# Shaping a minibinder for an Mth938-like protein

An arginine projects from a helix of the target, an Mth938-like domain-containing protein from Thiotrichaceae, amid a mixture of nonpolar and charged side chains. An 80-residue minibinder lays two helices across this site. All structures here are computed, and each reported effect reflects how a predicted interface is rated, not a measurement.

Target sequence: MKFSEEPTGKYFHLQSYGDGWIQVNQRRIERGFIISADTLSENWEPQLYADLKPEHLTEVFALHTELILIGTGKNQQLPAKDIHKTLIQNQIGFEFMTTDAACRTYNVLLSESRNVAAILFPE

Starting binder: NKFKKLIRFAFRLFRKLIEEAEKHGGFSFTSEELIEDLYRLFKDVFRRDPGLDDKELKRQFDLLKDELKDFFDRYKKKNQ

Predicted starting complex, target first:
Amino acid sequence: MKFSEEPTGKYFHLQSYGDGWIQVNQRRIERGFIISADTLSENWEPQLYADLKPEHLTEVFALHTELILIGTGKNQQLPAKDIHKTLIQNQIGFEFMTTDAACRTYNVLLSESRNVAAILFPE
Amino acid sequence: NKFKKLIRFAFRLFRKLIEEAEKHGGFSFTSEELIEDLYRLFKDVFRRDPGLDDKELKRQFDLLKDELKDFFDRYKKKNQ
């Protein structure tokens, strides 16, 4: 079965997600990545949540969204102090949650045409 | 009025959260998890509303929790 008529304009949403992977369009991603309606950054340096550093946040800040969702994997993990400080200084709303919750929330907000970005770690 | 619009928006988002969760895992999640997800997003989405402070938003959302749980239970029963 194929969808012979996708909306024009390539909007990125999360088509499916499971243990250790997230499907975006025709790509299965098994590492950390950034997504918004018009951006997919899968060459982003951090592969796992533990690899995340403050300098990695510059790319998501540049998307200028109203909210940043951070999916930390199977279990919700608190941000390191330097990550939390950097997020607060950027003055954009952010929420930490499990990756499954982040995927659900991202898709719902996208369907409501909200200006949201997500940092997702499929682990 | 503003609170009626907030309530309709809250239930629309909550229904979408339930549907998304069902699509990807059946009923392995709880209403409490989705209600907490909804509150976080609701707070962040409406943080900039000049006519609604944080205390009033929380109070209004707390009044909705039982109705949200009832909605979730009815949704699950109908979709089993």
């Amino acid at each position: 079965m194929k969808f012979s008529e996708e909306p024009t304009g390539k909007y990125f949403h999360l088509q499916s997600y499971g243990d250790g992977w997230i499907q975006v369009n025709q790509r299965r991603i098994e590492r950390g990545f950034i997504i918004s309606a018009d951006t997919l950054s899968e060459n982003w340096e951090p592969q796992l949540y533990a690899d995340l550093k403050p300098e990695h946040l510059t790319e998501v800040f540049a998307l200028h969204t109203e909210l940043i969702l951070i999916g930390t994997g199977k279990n919700q993990q608190l941000p390191a102090k330097d990550i939390h400080k950097t997020l607060i200084q950027n003055q954009i709303g952010f929420e930490f949650m499990t990756t499954d919750a982040a995927c659900r929330t991202y898709n719902v907000l996208l369907s409501e045409s909200r200006n949201v970005a997500a940092i997702l770690f499929p682990e | 009025n503003k609170f009626k619009k907030l309530i309709r928006f809250a239930f629309r988002l909550f229904r979408k959260l339930i549907e998304e969760a069902e699509k990807h895992g059946g009923f392995s999640f709880t209403s409490e998890e989705l209600i907490e997800d909804l509150y976080r997003l609701f707070k962040d989405v409406f943080r900039r509303d000049p006519g609604l402070d944080d205390k009033e938003l929380k109070r209004q959302f707390d009044l909705l929790k039982d109705e949200l749980k009832d909605f979730f239970d009815r949704y699950k029963k109908k979709n089993q």

That arginine is target R104. Each candidate alters the parent sequence, meaning the best design so far, and every changed residue belongs to the binder.

## Candidate 1: R40V

Problem: R40, on binder helix 2, rests against target E95. Does R40V send predicted binding up, down, or leave it flat?

Solution: Up, by a lot. Valine touches both E95 and target M97, while binder D37 gains contact with target A101 and binder D44 forms a salt bridge with target R114. A compact nonpolar side chain probably suits the methionine and lets the helix settle. R40V enters the parent sequence.

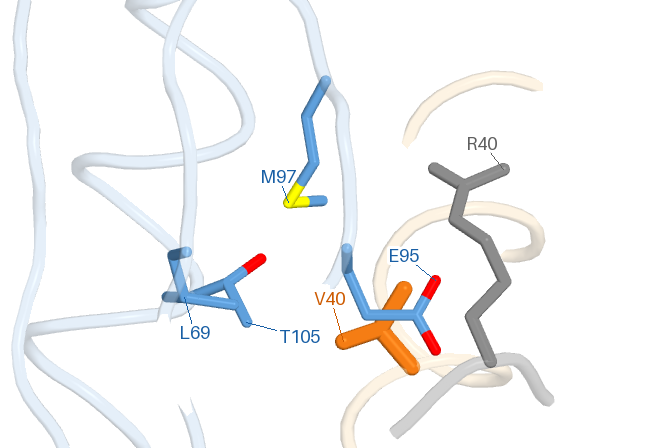
R40V, with the old side chain gray, the new one orange, and target L69, E95, M97 and T105 blue. Here and below, any dashes link polar atoms that lie close in one sampled model; the description keeps to bonds found in a majority of the models.

## Candidate 2: A10S, H24K, R47G

Problem: On helix 1, A10 has no steady target contact, while H24 touches target S16 and Y17, hydrogen bonding to the latter's backbone. Loop residue R47 grazes the target. Might A10S, H24K and R47G be expected to make binding poorer?

Solution: Yes, much poorer binding is expected. The binder cannot be placed reliably, so no contacts show which change is responsible.

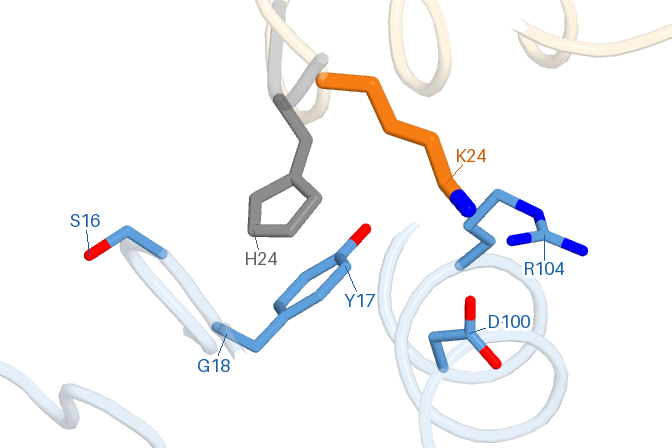
H24K overlaid on the parent's pose, near target S16, Y17 and D100.

## Candidate 3: L17R, E20Q, V40I

Problem: On helix 1, L17 covers target R104 and V108, and E20 hydrogen bonds to target Y17 and N107. V40 meets target E95 and M97. Are L17R, E20Q and V40I likely to strengthen predicted binding?

Solution: No, they probably weaken it greatly, and the modelled arrangement becomes uncertain. An arginine beside R104 could bring charge repulsion, though that change is not isolated.

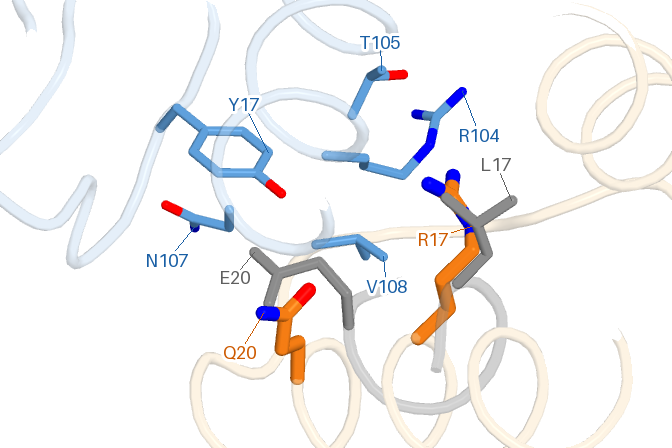
L17R and E20Q overlaid on the parent's pose, near target Y17, R104, N107 and V108.

## Candidate 4: E20D, D37N, L41D, R47L

Problem: E20 bonds to target Y17 and N107, and R47 is peripheral. On helix 2, D37 pairs with target R104, and L41 covers target T105, V108 and L109. How would you describe the predicted impact of E20D, D37N, L41D and R47L?

Solution: Strongly negative, most likely. No dependable complex emerges. Neutralizing D37 and pushing a charge into a largely nonpolar patch are both plausible causes.

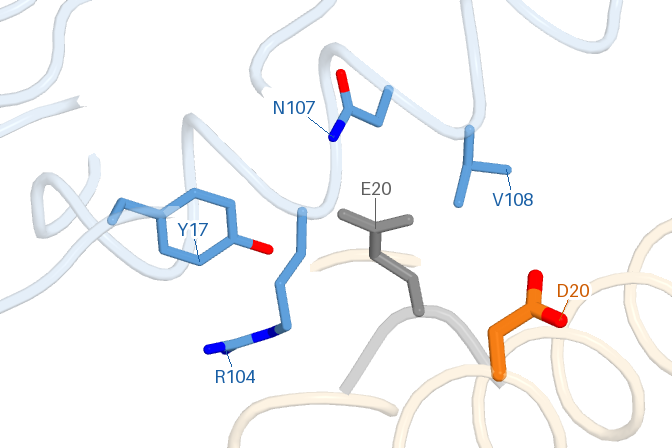
E20D overlaid on the parent's pose, near target Y17, R104 and N107.

## Candidate 5: L13F

Problem: L13, on helix 1, leans against target E112. How do you evaluate the effect of L13F on predicted affinity?

Solution: Predicted affinity decreases sharply. Phenylalanine touches target V108 as well as E112, but binder E20 loses its hydrogen bond to target Y17. The larger ring may nudge the helix out of position.

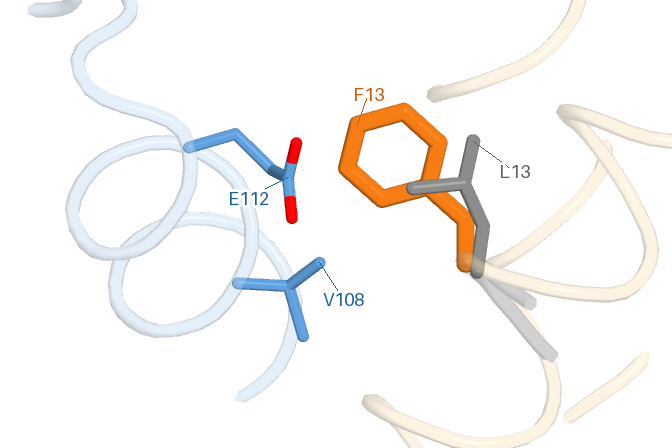
L13F beside target V108 and E112.

## Candidate 6: K16Q, D37G, R48L

Problem: K16, on helix 1, touches target V108, hydrogen bonds to S111 and pairs with E112. D37 pairs with target R104, and loop residue R48 brushes target E66. Is the variant with K16Q, D37G and R48L better, worse, or a tie?

Solution: Far worse in the prediction, with no trustworthy placement. Two charges that formed salt bridges disappear together, and either loss could matter.

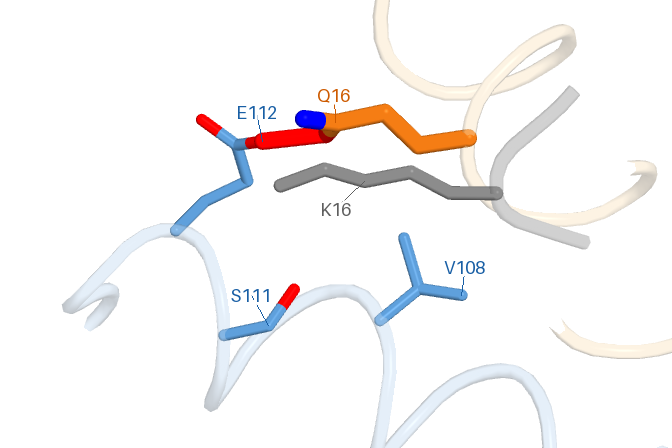
K16Q beside target V108, S111 and E112.

## Candidate 7: H24Q, F29L, R47E, R48K

Problem: H24 contacts target S16 and Y17, loop residue F29 lies against target R104, and R47 and R48 skim target E66. With H24Q, F29L, R47E and R48K, is predicted binding up, down, or flat?

Solution: Down, steeply. The binder's position is unresolved. Losing two rings may cost packing, and E47 may repel target E66, but these effects cannot be separated.

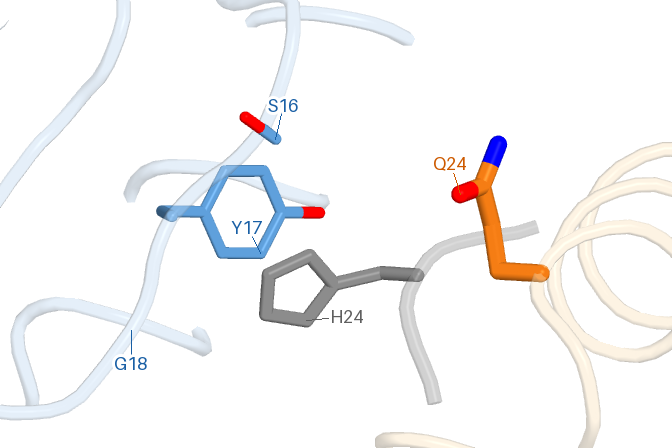
H24Q overlaid on the parent's pose, near target S16, Y17 and G18.

## Candidate 8: D37H

Problem: D37 touches target A101 and forms a salt bridge with R104. Might the D37H variant be expected to bind more poorly?

Solution: Yes, far poorer binding is expected. This change alone leaves the docking uncertain. Histidine is bulkier and lacks the negative charge, which suggests that a small acid facing R104 is an anchor.

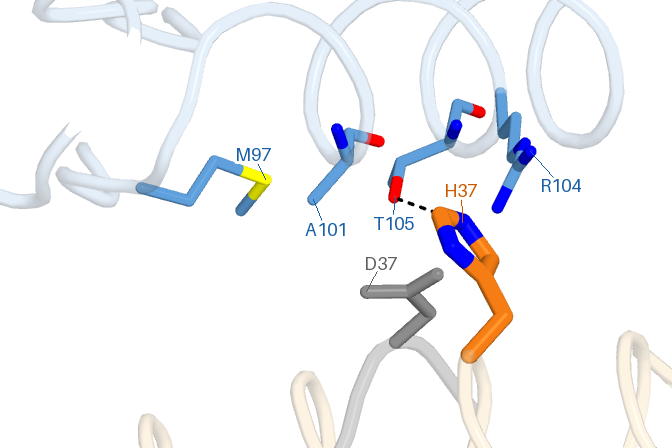
D37H among target M97, A101, R104 and T105.

## Candidate 9: R12S, D37F, D44E

Problem: R12, on helix 1, pairs with target E112, and D37 with target R104. D44, on helix 2, touches target L67 and L109 and pairs with R114. Are R12S, D37F and D44E likely to strengthen predicted binding?

Solution: No, they probably weaken it severely. The modelled complex is unreliable. Another loss of D37 fits the preceding result, although the other changes may contribute.

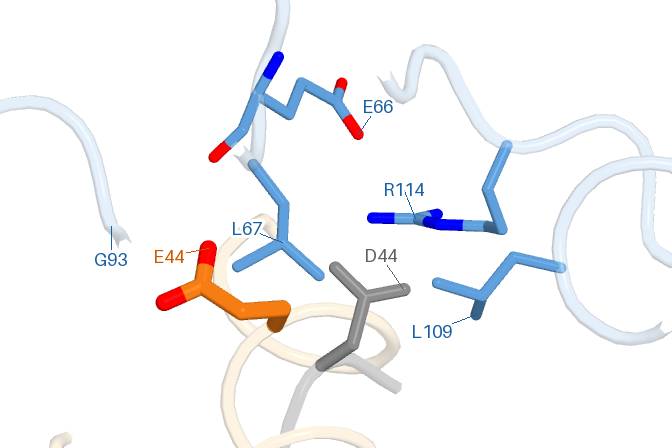
D44E near target E66, L67, L109 and R114.

## Candidate 10: K16M, A21E, L34M

Problem: K16 bonds to target S111 and E112. A21, on helix 1, just reaches target R104, and L34, on helix 2, rests against it. How would you describe the predicted impact of K16M, A21E and L34M?

Solution: Very negative, most likely, with no clear binding geometry. Methionine resembles lysine in length but cannot form its salt bridge, one possible explanation among several.

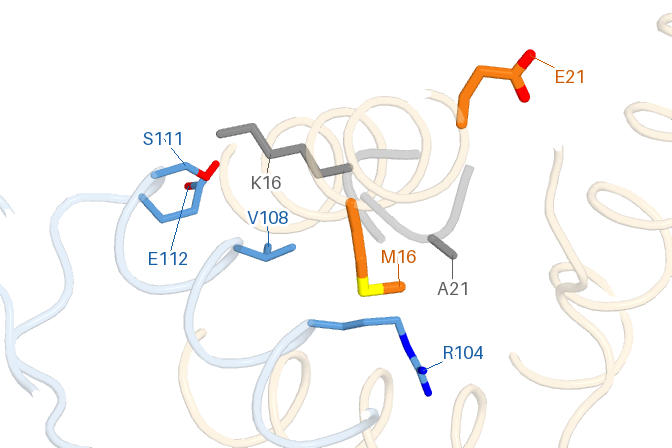
K16M and A21E overlaid on the parent's pose, near target R104, S111 and E112.

## Candidate 11: K16Q, E20Q, L34M, V40M

Problem: K16 pairs with target E112, E20 and L34 flank target R104, and V40 meets target E95 and M97. What do K16Q, E20Q, L34M and V40M do to computed affinity?

Solution: Computed affinity decreases greatly, and the contacts are too uncertain to read. Removing two interface charges from helix 1 may hurt, as may the longer side chain at position 40.

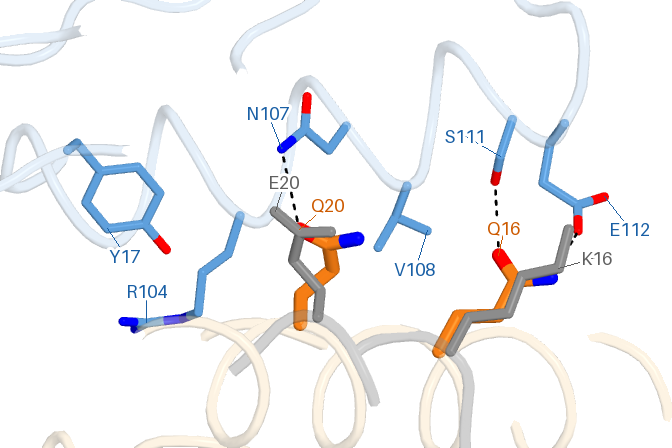
E20Q and K16Q near target Y17, N107, S111 and E112.

## Candidate 12: L41V

Problem: L41 spans target T105, V108 and L109. Which tag fits L41V: better, worse, or tie?

Solution: A predicted tie. Valine keeps only the L109 contact, suggesting that leucine's extra reach is dispensable. The parent sequence retains L41.

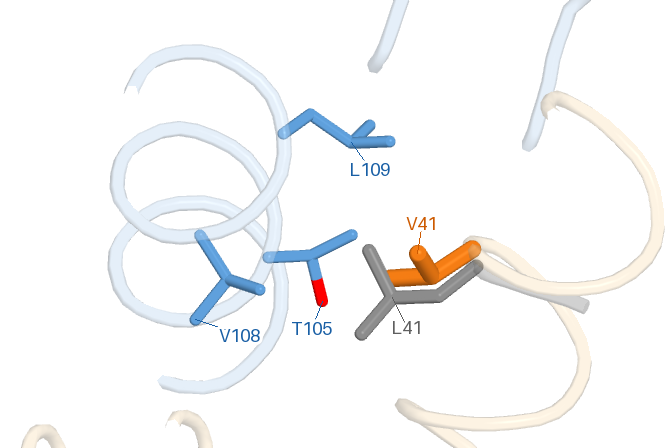
L41V beside target T105, V108 and L109.

## Candidate 13: K16W

Problem: K16 lies along target V108 and bonds to S111 and E112. With K16W, is predicted binding up, down, or flat?

Solution: Down, by a wide margin. The binder finds no convincing seat. Tryptophan removes the positive charge and adds bulk, and either could upset a site that seems suited to slender lysine.

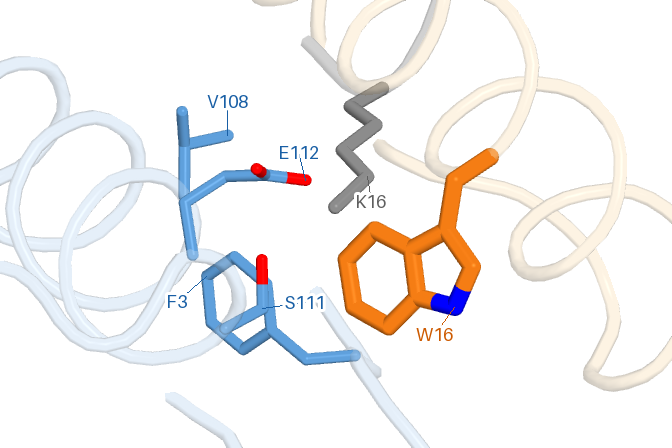
K16W near target F3, V108, S111 and E112.

## Candidate 14: R12H, E20Q, K43P, R47Y

Problem: R12 pairs with target E112, E20 bonds to target Y17 and N107, and K43, on helix 2, pairs with target E95. R47 makes only glancing contact. Might R12H, E20Q, K43P and R47Y be expected to impair binding?

Solution: Yes, much poorer binding is expected, and the interface is undefined. Proline may disrupt helix 2 while removing a salt bridge, but it cannot be singled out.

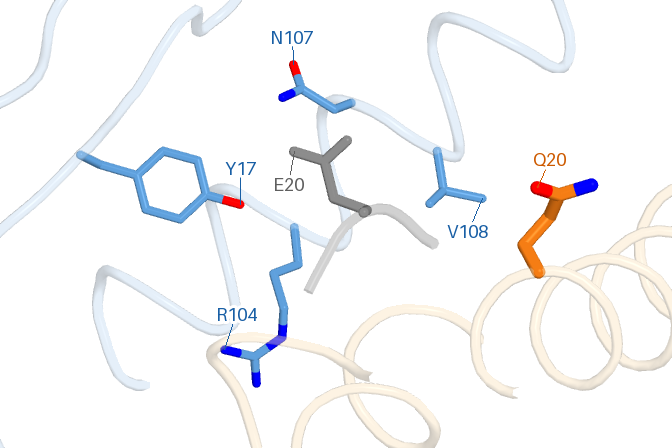
E20Q overlaid on the parent's pose, near target Y17, R104 and N107.

## Candidate 15: L34F

Problem: L34 sits against target R104. Is L34F likely to strengthen predicted binding?

Solution: No, it probably weakens it. Phenylalanine makes no consistent target contact, binder L17 loses target V108, and binder D37 loses target A101. The ring apparently fits poorly and disturbs both helices.

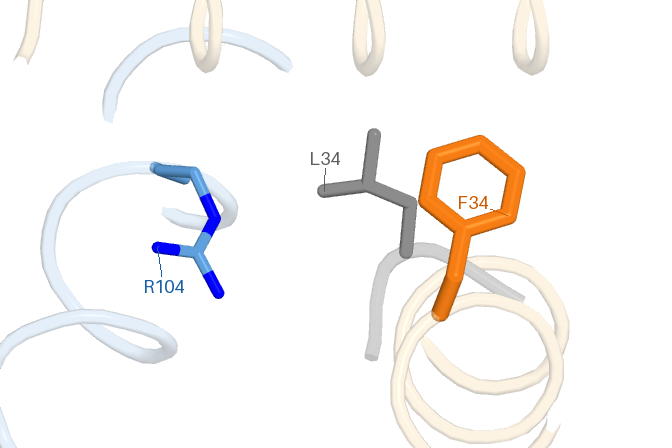
L34F beside target R104.

## Candidate 16: H24K, L41V, D44F, R48K

Problem: H24 contacts target S16 and Y17, and L41 covers target T105, V108 and L109. D44 touches target L67 and L109 and pairs with R114, while R48 grazes target E66. How would you describe the predicted impact of H24K, L41V, D44F and R48K?

Solution: Positive, most likely. F44 nestles against target E66, L67, L109 and R114, and V41 keeps L109. K24 touches target Y17 and pairs with D100. Binder K48 and R47 form salt bridges with E66, and binder V45 reaches R114.

An aromatic ring plausibly suits the two leucines and the arginine's hydrocarbon stem, though this candidate cannot apportion credit. All four changes enter the parent sequence.

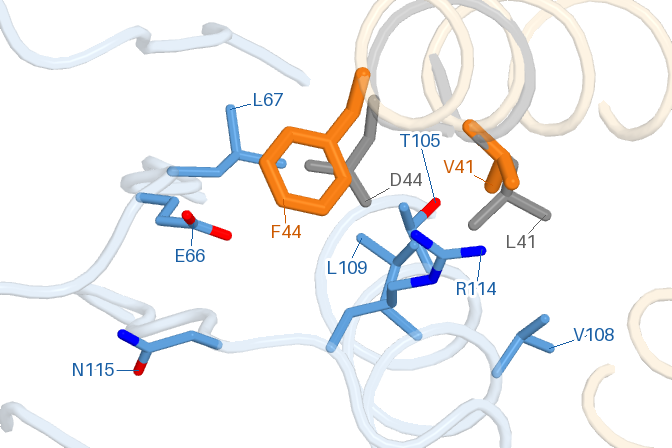
D44F and L41V near target E66, L67, L109 and R114.

## Candidate 17: E20V

Problem: E20 now lies against target R104 and N107, hydrogen bonding to the latter. How do you evaluate the effect of E20V on predicted affinity?

Solution: Predicted affinity decreases. Valine touches both residues but cannot make the hydrogen bond, and binder K16 loses contact with target V108. These losses probably explain the decline.

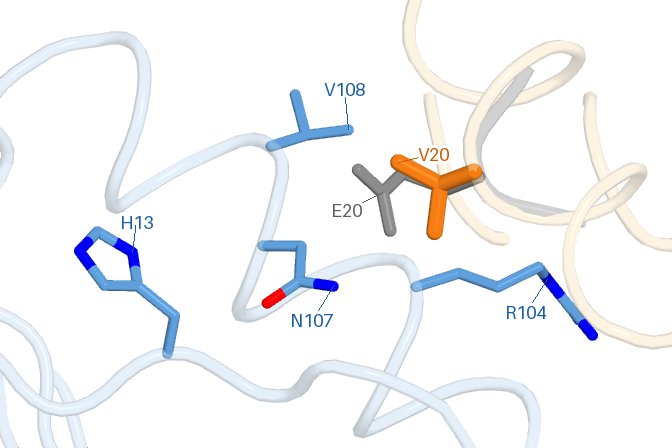
E20V near target H13, R104, N107 and V108.

## Candidate 18: E20V, G26S, E33Q

Problem: E20 bonds to target N107, loop residue G26 has no steady target contact, and E33, on helix 2, scarcely reaches target R104. Is the variant with E20V, G26S and E33Q better, worse, or a tie?

Solution: Better, as predicted. S26 hydrogen bonds to the backbone of target Y17 through both its backbone and its side chain. Binder K24 gains a backbone bond with Y17, a hydrogen bond to N107 and contact with target Q15. V20 still touches R104 and N107, Q33 stays marginal, and binder K16 again loses target V108.

Since E20V alone hurts, the gain requires G26S, E33Q or both, and the new bonds point toward serine. All three changes enter the parent sequence.

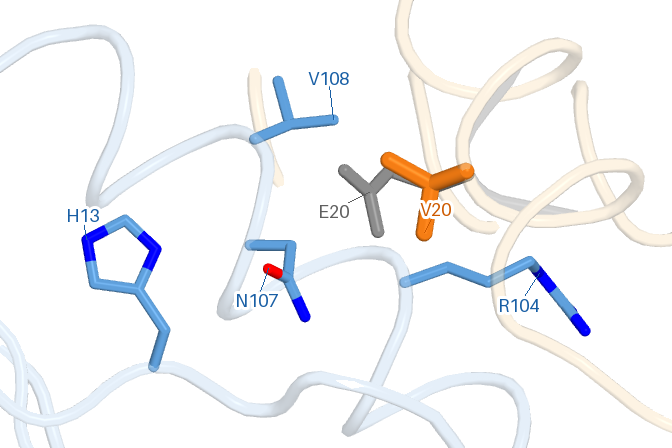
E20V beside target H13, R104, N107 and V108.

## Candidate 19: F44H

Problem: F44 contacts target E66, L67, L109 and R114. Does F44H send predicted binding up, down, or leave it flat?

Solution: Down, heavily. Histidine keeps the other contacts but loses L109, and binder K24 loses its bond to target N107. The smaller, more polar ring probably covers the leucines less well. F44 stays.

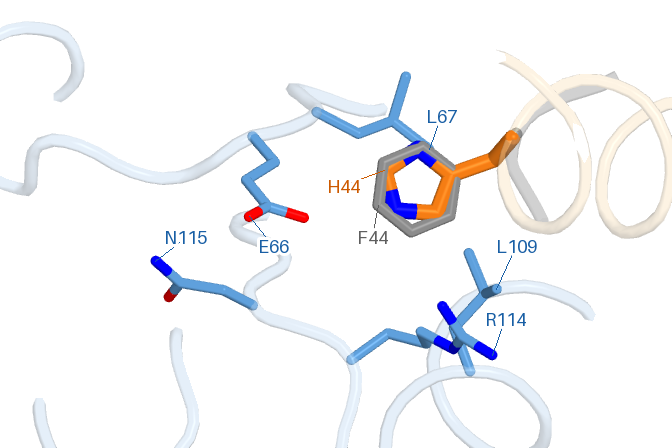
F44H near target E66, L67, L109 and R114.

## What this target wants from a binder

Candidate 18 is the best design overall, with a confidently modelled interface and far better predicted binding than the start. It carries E20V, H24K, G26S, E33Q, R40V, L41V, D44F and R48K.

Final binder: NKFKKLIRFAFRLFRKLIEVAEKKGSFSFTSEQLIEDLYVVFKFVFRKDPGLDDKELKRQFDLLKDELKDFFDRYKKKNQ

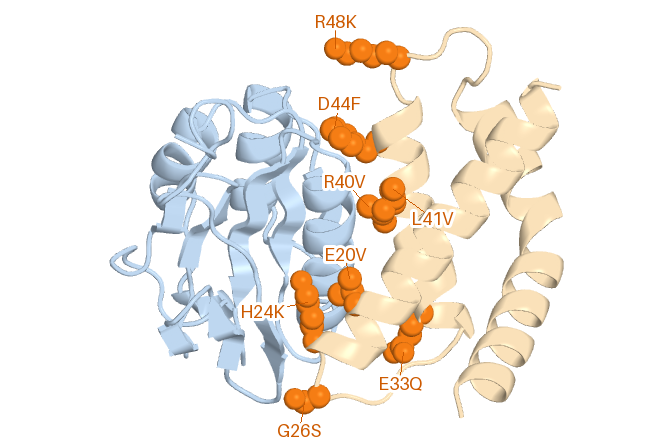
The final complex, with the target pale blue, the binder pale orange, and side chains that differ from the start as orange spheres.

The predictions favor complementary charges along the target helix: binder D37 opposite target R104, and binder K16, accompanied by R12, opposite target E112. Nearby, they prefer leucine to phenylalanine at binder positions 13 and 34, while binder L17 covers target R104 and V108.

Along helix 2, they favor nonpolar side chains of suitable size. Valine at position 40 meets target M97, leucine or valine at 41 meets target L109, and phenylalanine at 44 covers target L67 and L109. At the edge, binder K43 and R47 pair with target E95 and E66, respectively.

Around the end of helix 1, the favored design hydrogen bonds to target Y17 and N107 through binder K24 and S26. Valine at position 20 appears in an improved design only alongside G26S and E33Q.

The predictions argue against giving up the acid at binder position 37, placing bulky aromatics at 13, 16 or 34, and exchanging the phenylalanine at 44 for histidine. Changes seen only in losing combinations remain open questions, since H24K and R48K each occur in a poor candidate and in the best one.